A methionine in a loop was the landmark of this site, with side chains from two binder helices gathered around it. It belonged to the target, a surface-adhesin protein E-like domain-containing protein from a Burkholderiaceae bacterium.

The target sequence, possibly one domain of the protein, was: MRYLNLIFLVFISSNVLSASWIEVGDAIYVDVNSIKKDKGLVFYSSLENMTTMGLNSVVVTHEANCAKRQVKELNILYYGQPMGQGELVEKKTLNNIKSIEPNTKKYYAMKFACQKAK

The starting design, a 93-residue minibinder, was: MPEFDVYESKEALEEALELAREEAREEPSPEREHVVRILEDLIDFIDDKIADGSAGDTDHIQFVLQYSVGVLLKFLKGAEEIKRLLRRHFFGE

Modelled complex:
Amino acid sequence: MRYLNLIFLVFISSNVLSASWIEVGDAIYVDVNSIKKDKGLVFYSSLENMTTMGLNSVVVTHEANCAKRQVKELNILYYGQPMGQGELVEKKTLNNIKSIEPNTKKYYAMKFACQKAK
Amino acid sequence: MPEFDVYESKEALEEALELAREEAREEPSPEREHVVRILEDLIDFIDDKIADGSAGDTDHIQFVLQYSVGVLLKFLKGAEEIKRLLRRHFFGE
Repeated sequence: MRYLNLIFLVFISSNVLSASWIEVGDAIYVDVNSIKKDKGLVFYSSLENMTTMGLNSVVVTHEANCAKRQVKELNILYYGQPMGQGELVEKKTLNNIKSIEPNTKKYYAMKFACQKAK
Repeated sequence: MPEFDVYESKEALEEALELAREEAREEPSPEREHVVRILEDLIDFIDDKIADGSAGDTDHIQFVLQYSVGVLLKFLKGAEEIKRLLRRHFFGE
């Protein structure tokens, strides 16, 4: 029992980090623990809170080309409460490449991730 | 499958909002003021997406609006004109 609880805690702490949401703009966050660089691309998760009925946050995973200001949205997760809490209402898998306009919420999230991944 | 148009959806929500505001002016109640706030928040969501250059995220915007309006329709008691407008625009009824 004690060894199982310790192993479980160590495993969670060592292998799968919980989200650490950092606000990068109005109602938009980046999970600092999700940021990684691979083959010149930056991967990160963002969260946006919204005040709509029954859906109050969305988490998006990204593959960014920082030099081109382009992201590929990989997964979209819709949650019933703010900050990725409550019911997972829907999950969508995408592969759309989007150009990111400067001075937007998406731009601040990508800029933060690209800067941190260095 | 009907083509989703963010601006047509905003116009439908604005029409529903005006009806909800008229009802709240004629017969004020916490429930009627809550409906007004919900509709304002949905319009604000659309406005945020337009301002962020994300009006082209039509699948995302459509899902959020249809889900939230669906919940609102279950919440609404009375308000038959508002319900008919929202059902027609968002659910094709």

All structures and binding effects described here came from computation, not from experiment.

That methionine, M53, lay in a target loop running from M50 to L55. The site also included strands bearing E48, V58, Y78 and V89, and a group of lysines, K98, K105 and K106. The binder met this surface with helices 2 and 3 and the loop between them. Each mutant was made from the current lead and compared with it, beginning with the starting design.

The replacement L72I, in helix 3, was predicted to be deleterious. The leucine had only grazed target M53, and the isoleucine kept no consistent contact with the target. Binder V64 also lost its packing against target Y78. Branching closer to the backbone may have altered how the helix sat. The starting design remained the current lead.

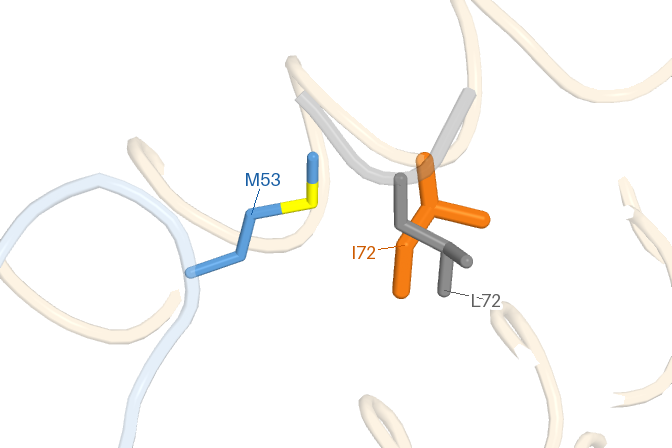
L72I is shown near target M53, with the old side chain in gray, the new one in orange and the target in blue. Only one of the repeated predictions is pictured each time, with dashes for its possible hydrogen bonds; a bond that most other predictions lack is treated as absent in the text.

A mutant combining L42I, S54P and Y67L was predicted to be strongly deleterious, and it could not be placed reliably on the target. In the current lead, L42 in helix 2 rested on target T52, S54 in the connecting loop hydrogen-bonded to target K106, and Y67 in helix 3 covered target G54, L55 and V89. Proline removed a hydroxyl and restricted the backbone, while leucine removed a broad ring. Either could have contributed, but neither was tested alone.

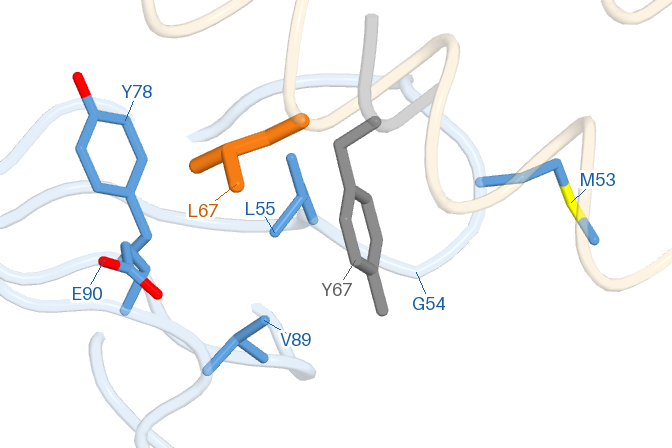
Y67L is shown with target M53, G54, L55, Y78, V89 and E90.

Together, V64I, Y67F and F75Y, all in helix 3, were predicted to be deleterious. I64 kept the valine's contacts with target M50, T52 and Y78 but lost L55, while F67 covered the same residues as the tyrosine had. Y75 no longer held target M53, and binder D52 lost its hydrogen bond to the backbone of target K105. Conservative replacements had thus thinned the interface in several places, and the mutant was dropped.

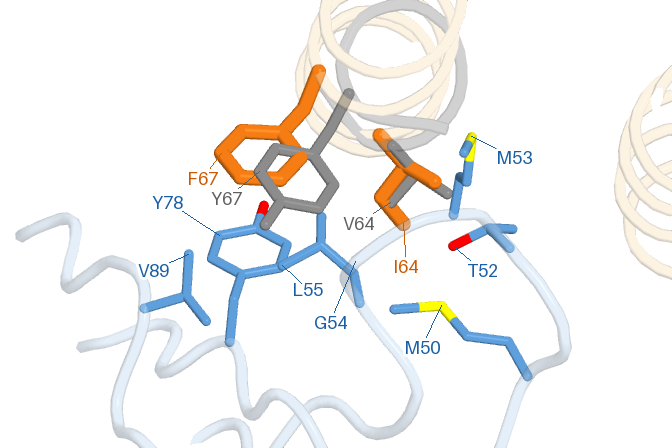
V64I and Y67F are shown among target M50, T52, L55, Y78 and V89.

On its own, L42I was predicted to be neutral and was not kept. Leucine had packed against target T52, whereas isoleucine only brushed it. Close packing here therefore seemed dispensable, which pointed to S54P, Y67L or the combination as the cause of the earlier large loss.

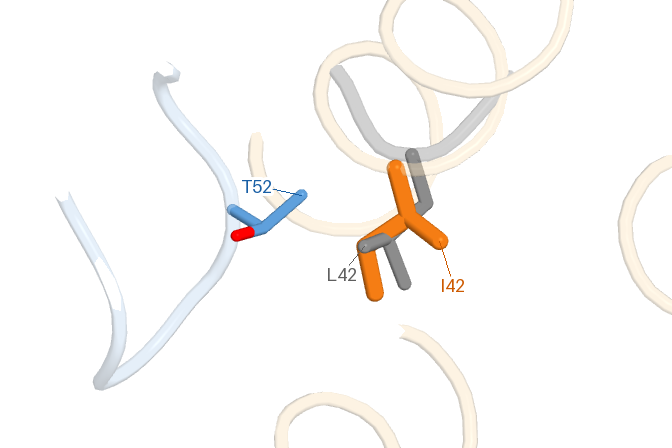
L42I is shown beside target T52.

For S68Y, in helix 3, the prediction was strongly deleterious. The serine had nestled against target M53, hydrogen-bonding to its backbone and to target T52. With tyrosine, no trustworthy bound arrangement emerged. The likely reading was that a large ring could not fit where the helix approached the target loop so closely.

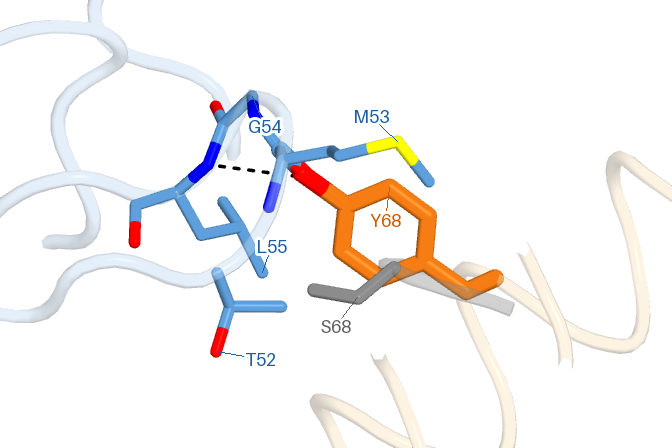
S68Y is shown against target T52, M53, G54 and L55.

H60K, also in helix 3, was predicted to be highly deleterious. The histidine had packed against target V58 and Y78 and hydrogen-bonded to Y78. Lysine instead touched target I76 and formed a salt bridge with E73, while approaching the positive charge of K98. The binder shifted, and its L42, F45 and V64 all left target T52, although D41 gained a hydrogen bond there and F45 reached target T51. A new salt bridge apparently could not make up for a compact ring that helped seat the binder.

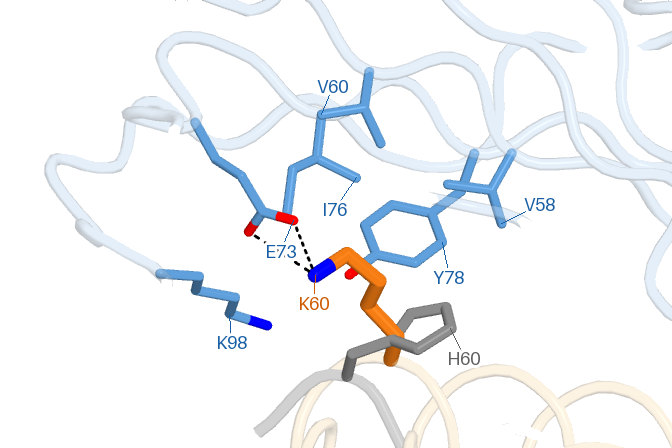
H60K is shown with target V58, E73, I76, Y78 and K98.

The combination of I38V in helix 2 with V71Q and L72I in helix 3 was predicted to be beneficial, and it became the current lead. V38 and Q71 lay against target M53 as their predecessors had, position 72 still only skimmed it, and binder V64 lost contact with target M50. These contacts did not explain the gain. Because L72I alone had been unfavorable, the benefit plausibly involved position 38 or 71, but no single replacement could be credited.

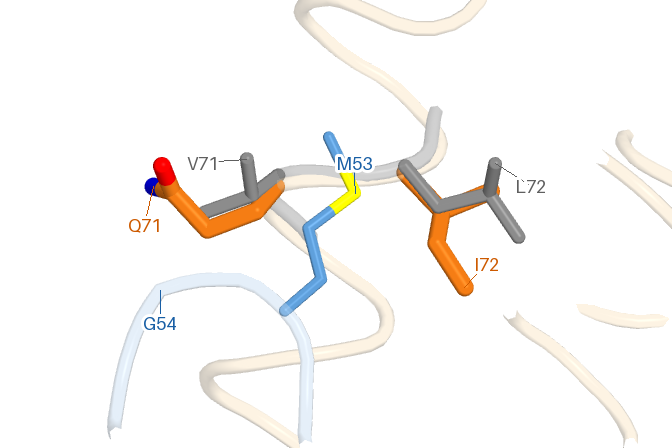
V71Q and L72I are shown near target M53 and G54.

D48R, in helix 2, was predicted to be severely deleterious. The aspartate had formed a salt bridge with target K105, despite lying near the negatively charged target E48. Arginine exchanged these for a hydrogen bond to the backbone of target M50. Binder D52 and V64 gained some packing, but the partnership with the lysine seemed to matter more, and the aspartate stayed.

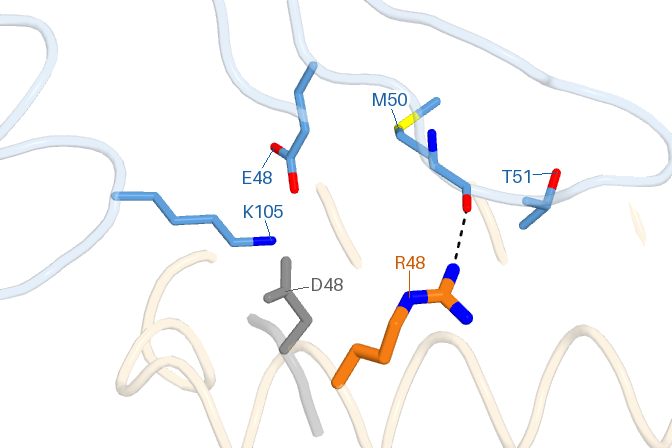
Binder D48R is shown with target E48, M50, T51 and K105.

Earlier in helix 2, D41N was predicted to be beneficial and was carried into the current lead. Both side chains rested on target T51, but binder D52 now packed against target T104 and K105, and binder V64 recovered target M50. Asparagine has nearly the shape of aspartate without the charge, so it may have been easier to shield from water beside an uncharged threonine.

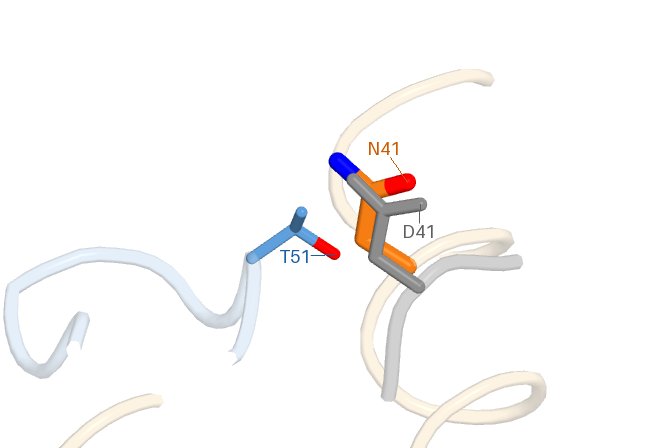
D41N is shown beside target T51.

S68E was predicted to be deleterious. In the current lead, the serine hydrogen-bonded to the backbone of target M53. Glutamate did considerably more, packing along the target loop and bonding to T52 and the backbones of M53, G54 and L55. However, binder D48 lost its salt bridge with target K105, and binder V64 left target T52. Making room for the longer side chain probably cost more across the interface than it earned locally.

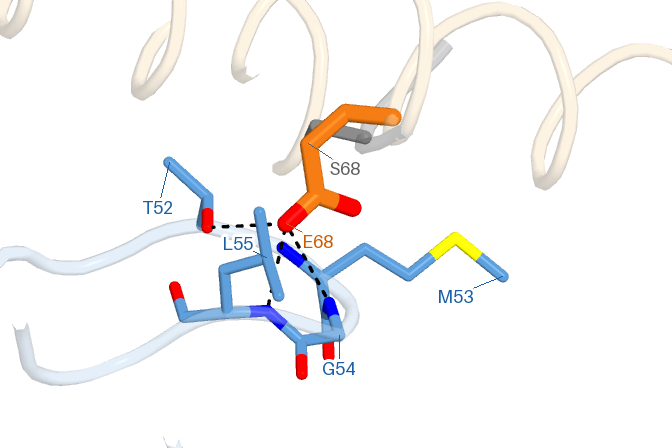
S68E is shown along target T52, M53, G54 and L55.

The mutant carrying N41T, H60W and S68Y was predicted to be strongly deleterious. It had no dependable placement, so nothing could be said of its new contacts. The old side chains had engaged target T51, target V58 and Y78, and the target M53 backbone, respectively. S68Y alone had already had the same effect and may have sufficed here, leaving the threonine and tryptophan hard to judge.

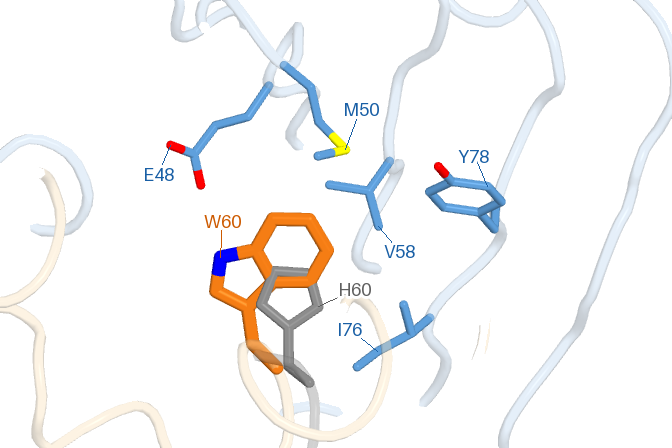
H60W is shown with target E48, M50, V58, I76 and Y78.

With F63L and Q71I in helix 3 and L76F in the following loop, the predicted effect was highly deleterious. F63 had spanned target L55, Y78, E90 and K92, whereas leucine reached only Y78. I71 kept contact with target M53, and F76 and binder S68 added packing there. Losing the wide aromatic face at position 63 was the most visible explanation, though the three replacements were not separated.

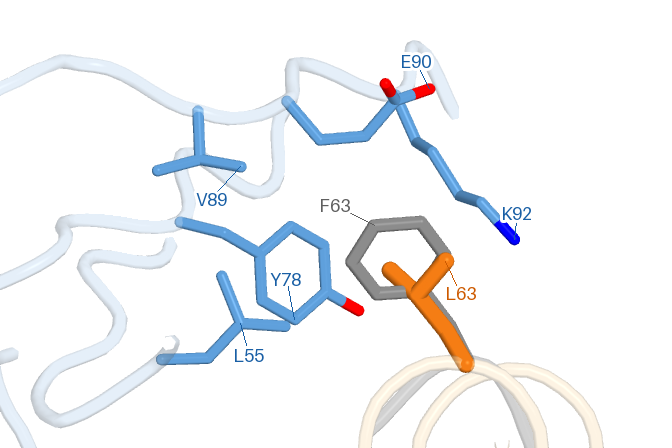
F63L is shown among target L55, Y78, V89, E90 and K92.

L42Q was predicted to be neutral, leaving the current lead unchanged. Glutamine lay against target T52 as leucine had, and binder S68 picked up packing with target T52 and M53. Threonine offers both a methyl and a hydroxyl, which might explain why polar and aliphatic neighbors of similar size were tolerated.

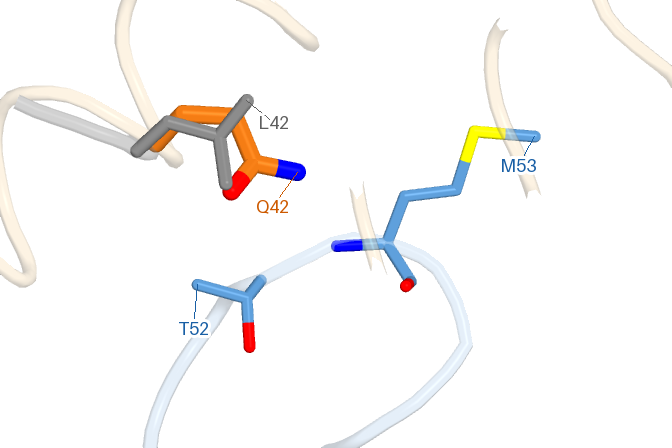
L42Q is shown near target T52 and M53.

The prediction for Y67F was neutral, and the tyrosine was retained. Phenylalanine covered the same target residues, G54, L55 and V89, while binder S68 gained contact with target M53. The ring therefore appeared to do the work on this nonpolar patch, and the earlier mutant containing Y67F had more likely suffered from V64I, F75Y or the combination.

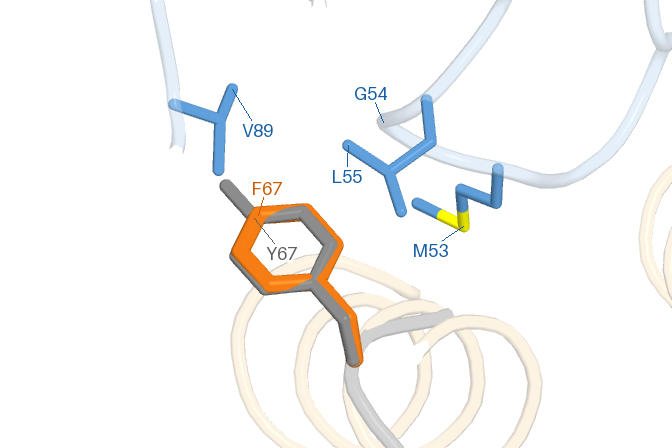
Y67F is shown with target M53, G54, L55 and V89.

L42H and F45Y in helix 2, joined by F75Y, were predicted to be severely deleterious. H42 still met target T52, and Y45 still met target M50 and T52, but Y75 lost the phenylalanine's faint contact with target M53. Binder D52 lost target T104 and its backbone bond to K105 and came near the like charge of target E48, while binder V64 left target T52. Added polar groups may have disturbed the seating of the helices, though no one replacement could be blamed.

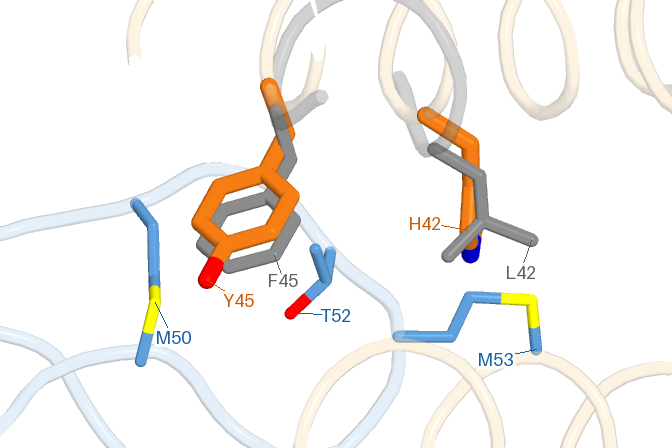
F45Y and L42H are shown beside target M50, T52 and M53.

The replacement D48A was predicted to be deleterious. Alanine made no lasting contact with the target, removing both the salt bridge to target K105 and the possible repulsion from target E48. The attraction had apparently outweighed the repulsion. Removing the charge cost less than reversing it with arginine had, consistent with a preference for an acid here.

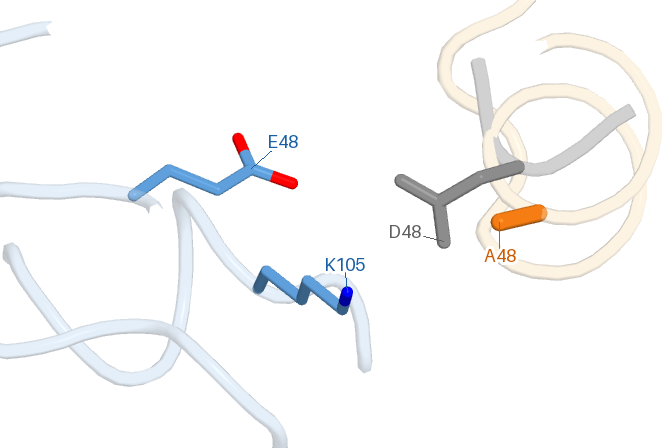
Binder D48A is shown with target E48 and K105.

A mutant with F45H, Y67R and S68A was predicted to be deleterious and was not kept. H45 preserved the contacts with target M50 and T52, but R67 held only target L55, losing G54 and V89, and A68 lacked the hydroxyl that had bonded to the target M53 backbone. Binder D48 lost its salt bridge, and binder H60 traded target V58 for M50. Any of these losses could have contributed.

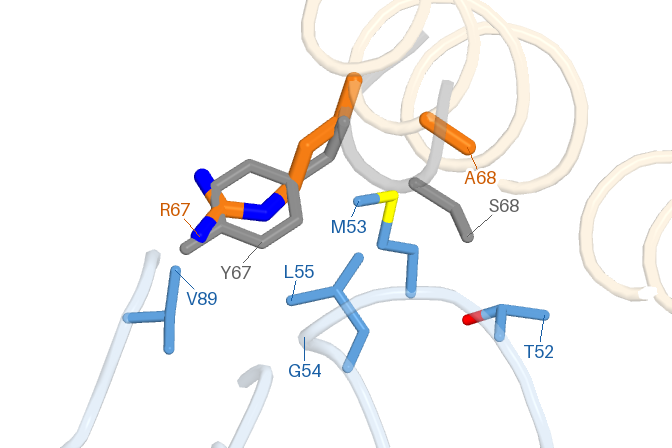
Y67R and S68A are shown with target T52, M53, G54, L55 and V89.

The best design overall carried I38V, D41N, V71Q and L72I. It was predicted to be far better than the starting design, and its interface was modelled with confidence.

Its sequence was: MPEFDVYESKEALEEALELAREEAREEPSPEREHVVRVLENLIDFIDDKIADGSAGDTDHIQFVLQYSVGQILKFLKGAEEIKRLLRRHFFGE

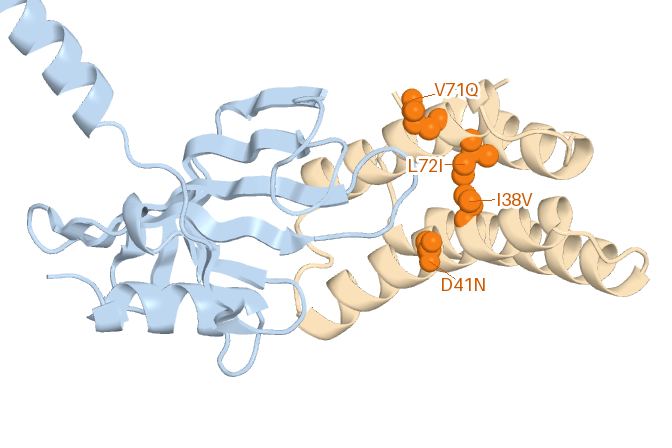
The final complex is shown with the target in pale blue, the binder in pale orange and the side chains that differ from the start as orange spheres.

Taken together, the predictions favored a binder that laid rings across the target's strands and M50 to L55 loop. Binder H60 supplied both packing and a hydrogen bond at target Y78, F63 spread from target L55 to K92, and either tyrosine or phenylalanine served at position 67. Binder F45 and V64 covered target M50 and T52, though the evidence for them and for F63 came only from combined replacements. Position 68 did best with a small serine bonded to the target backbone.

Facing the target's lysines, the favored design kept acids: D48 paired with target K105, supported by the unvaried D52 there and D57 at target K98 and K106, while binder K49 paired with target E48. Beside target T51, uncharged N41 was preferred to aspartate. Position 42 was tolerant, and V38, Q71 and I72 were favored as a set around target M53. The predictions argued against long or bulky side chains at binder position 68, lysine at 60, and removing or reversing the charge at 48, and, less certainly, against giving up the rings at 63 and 67.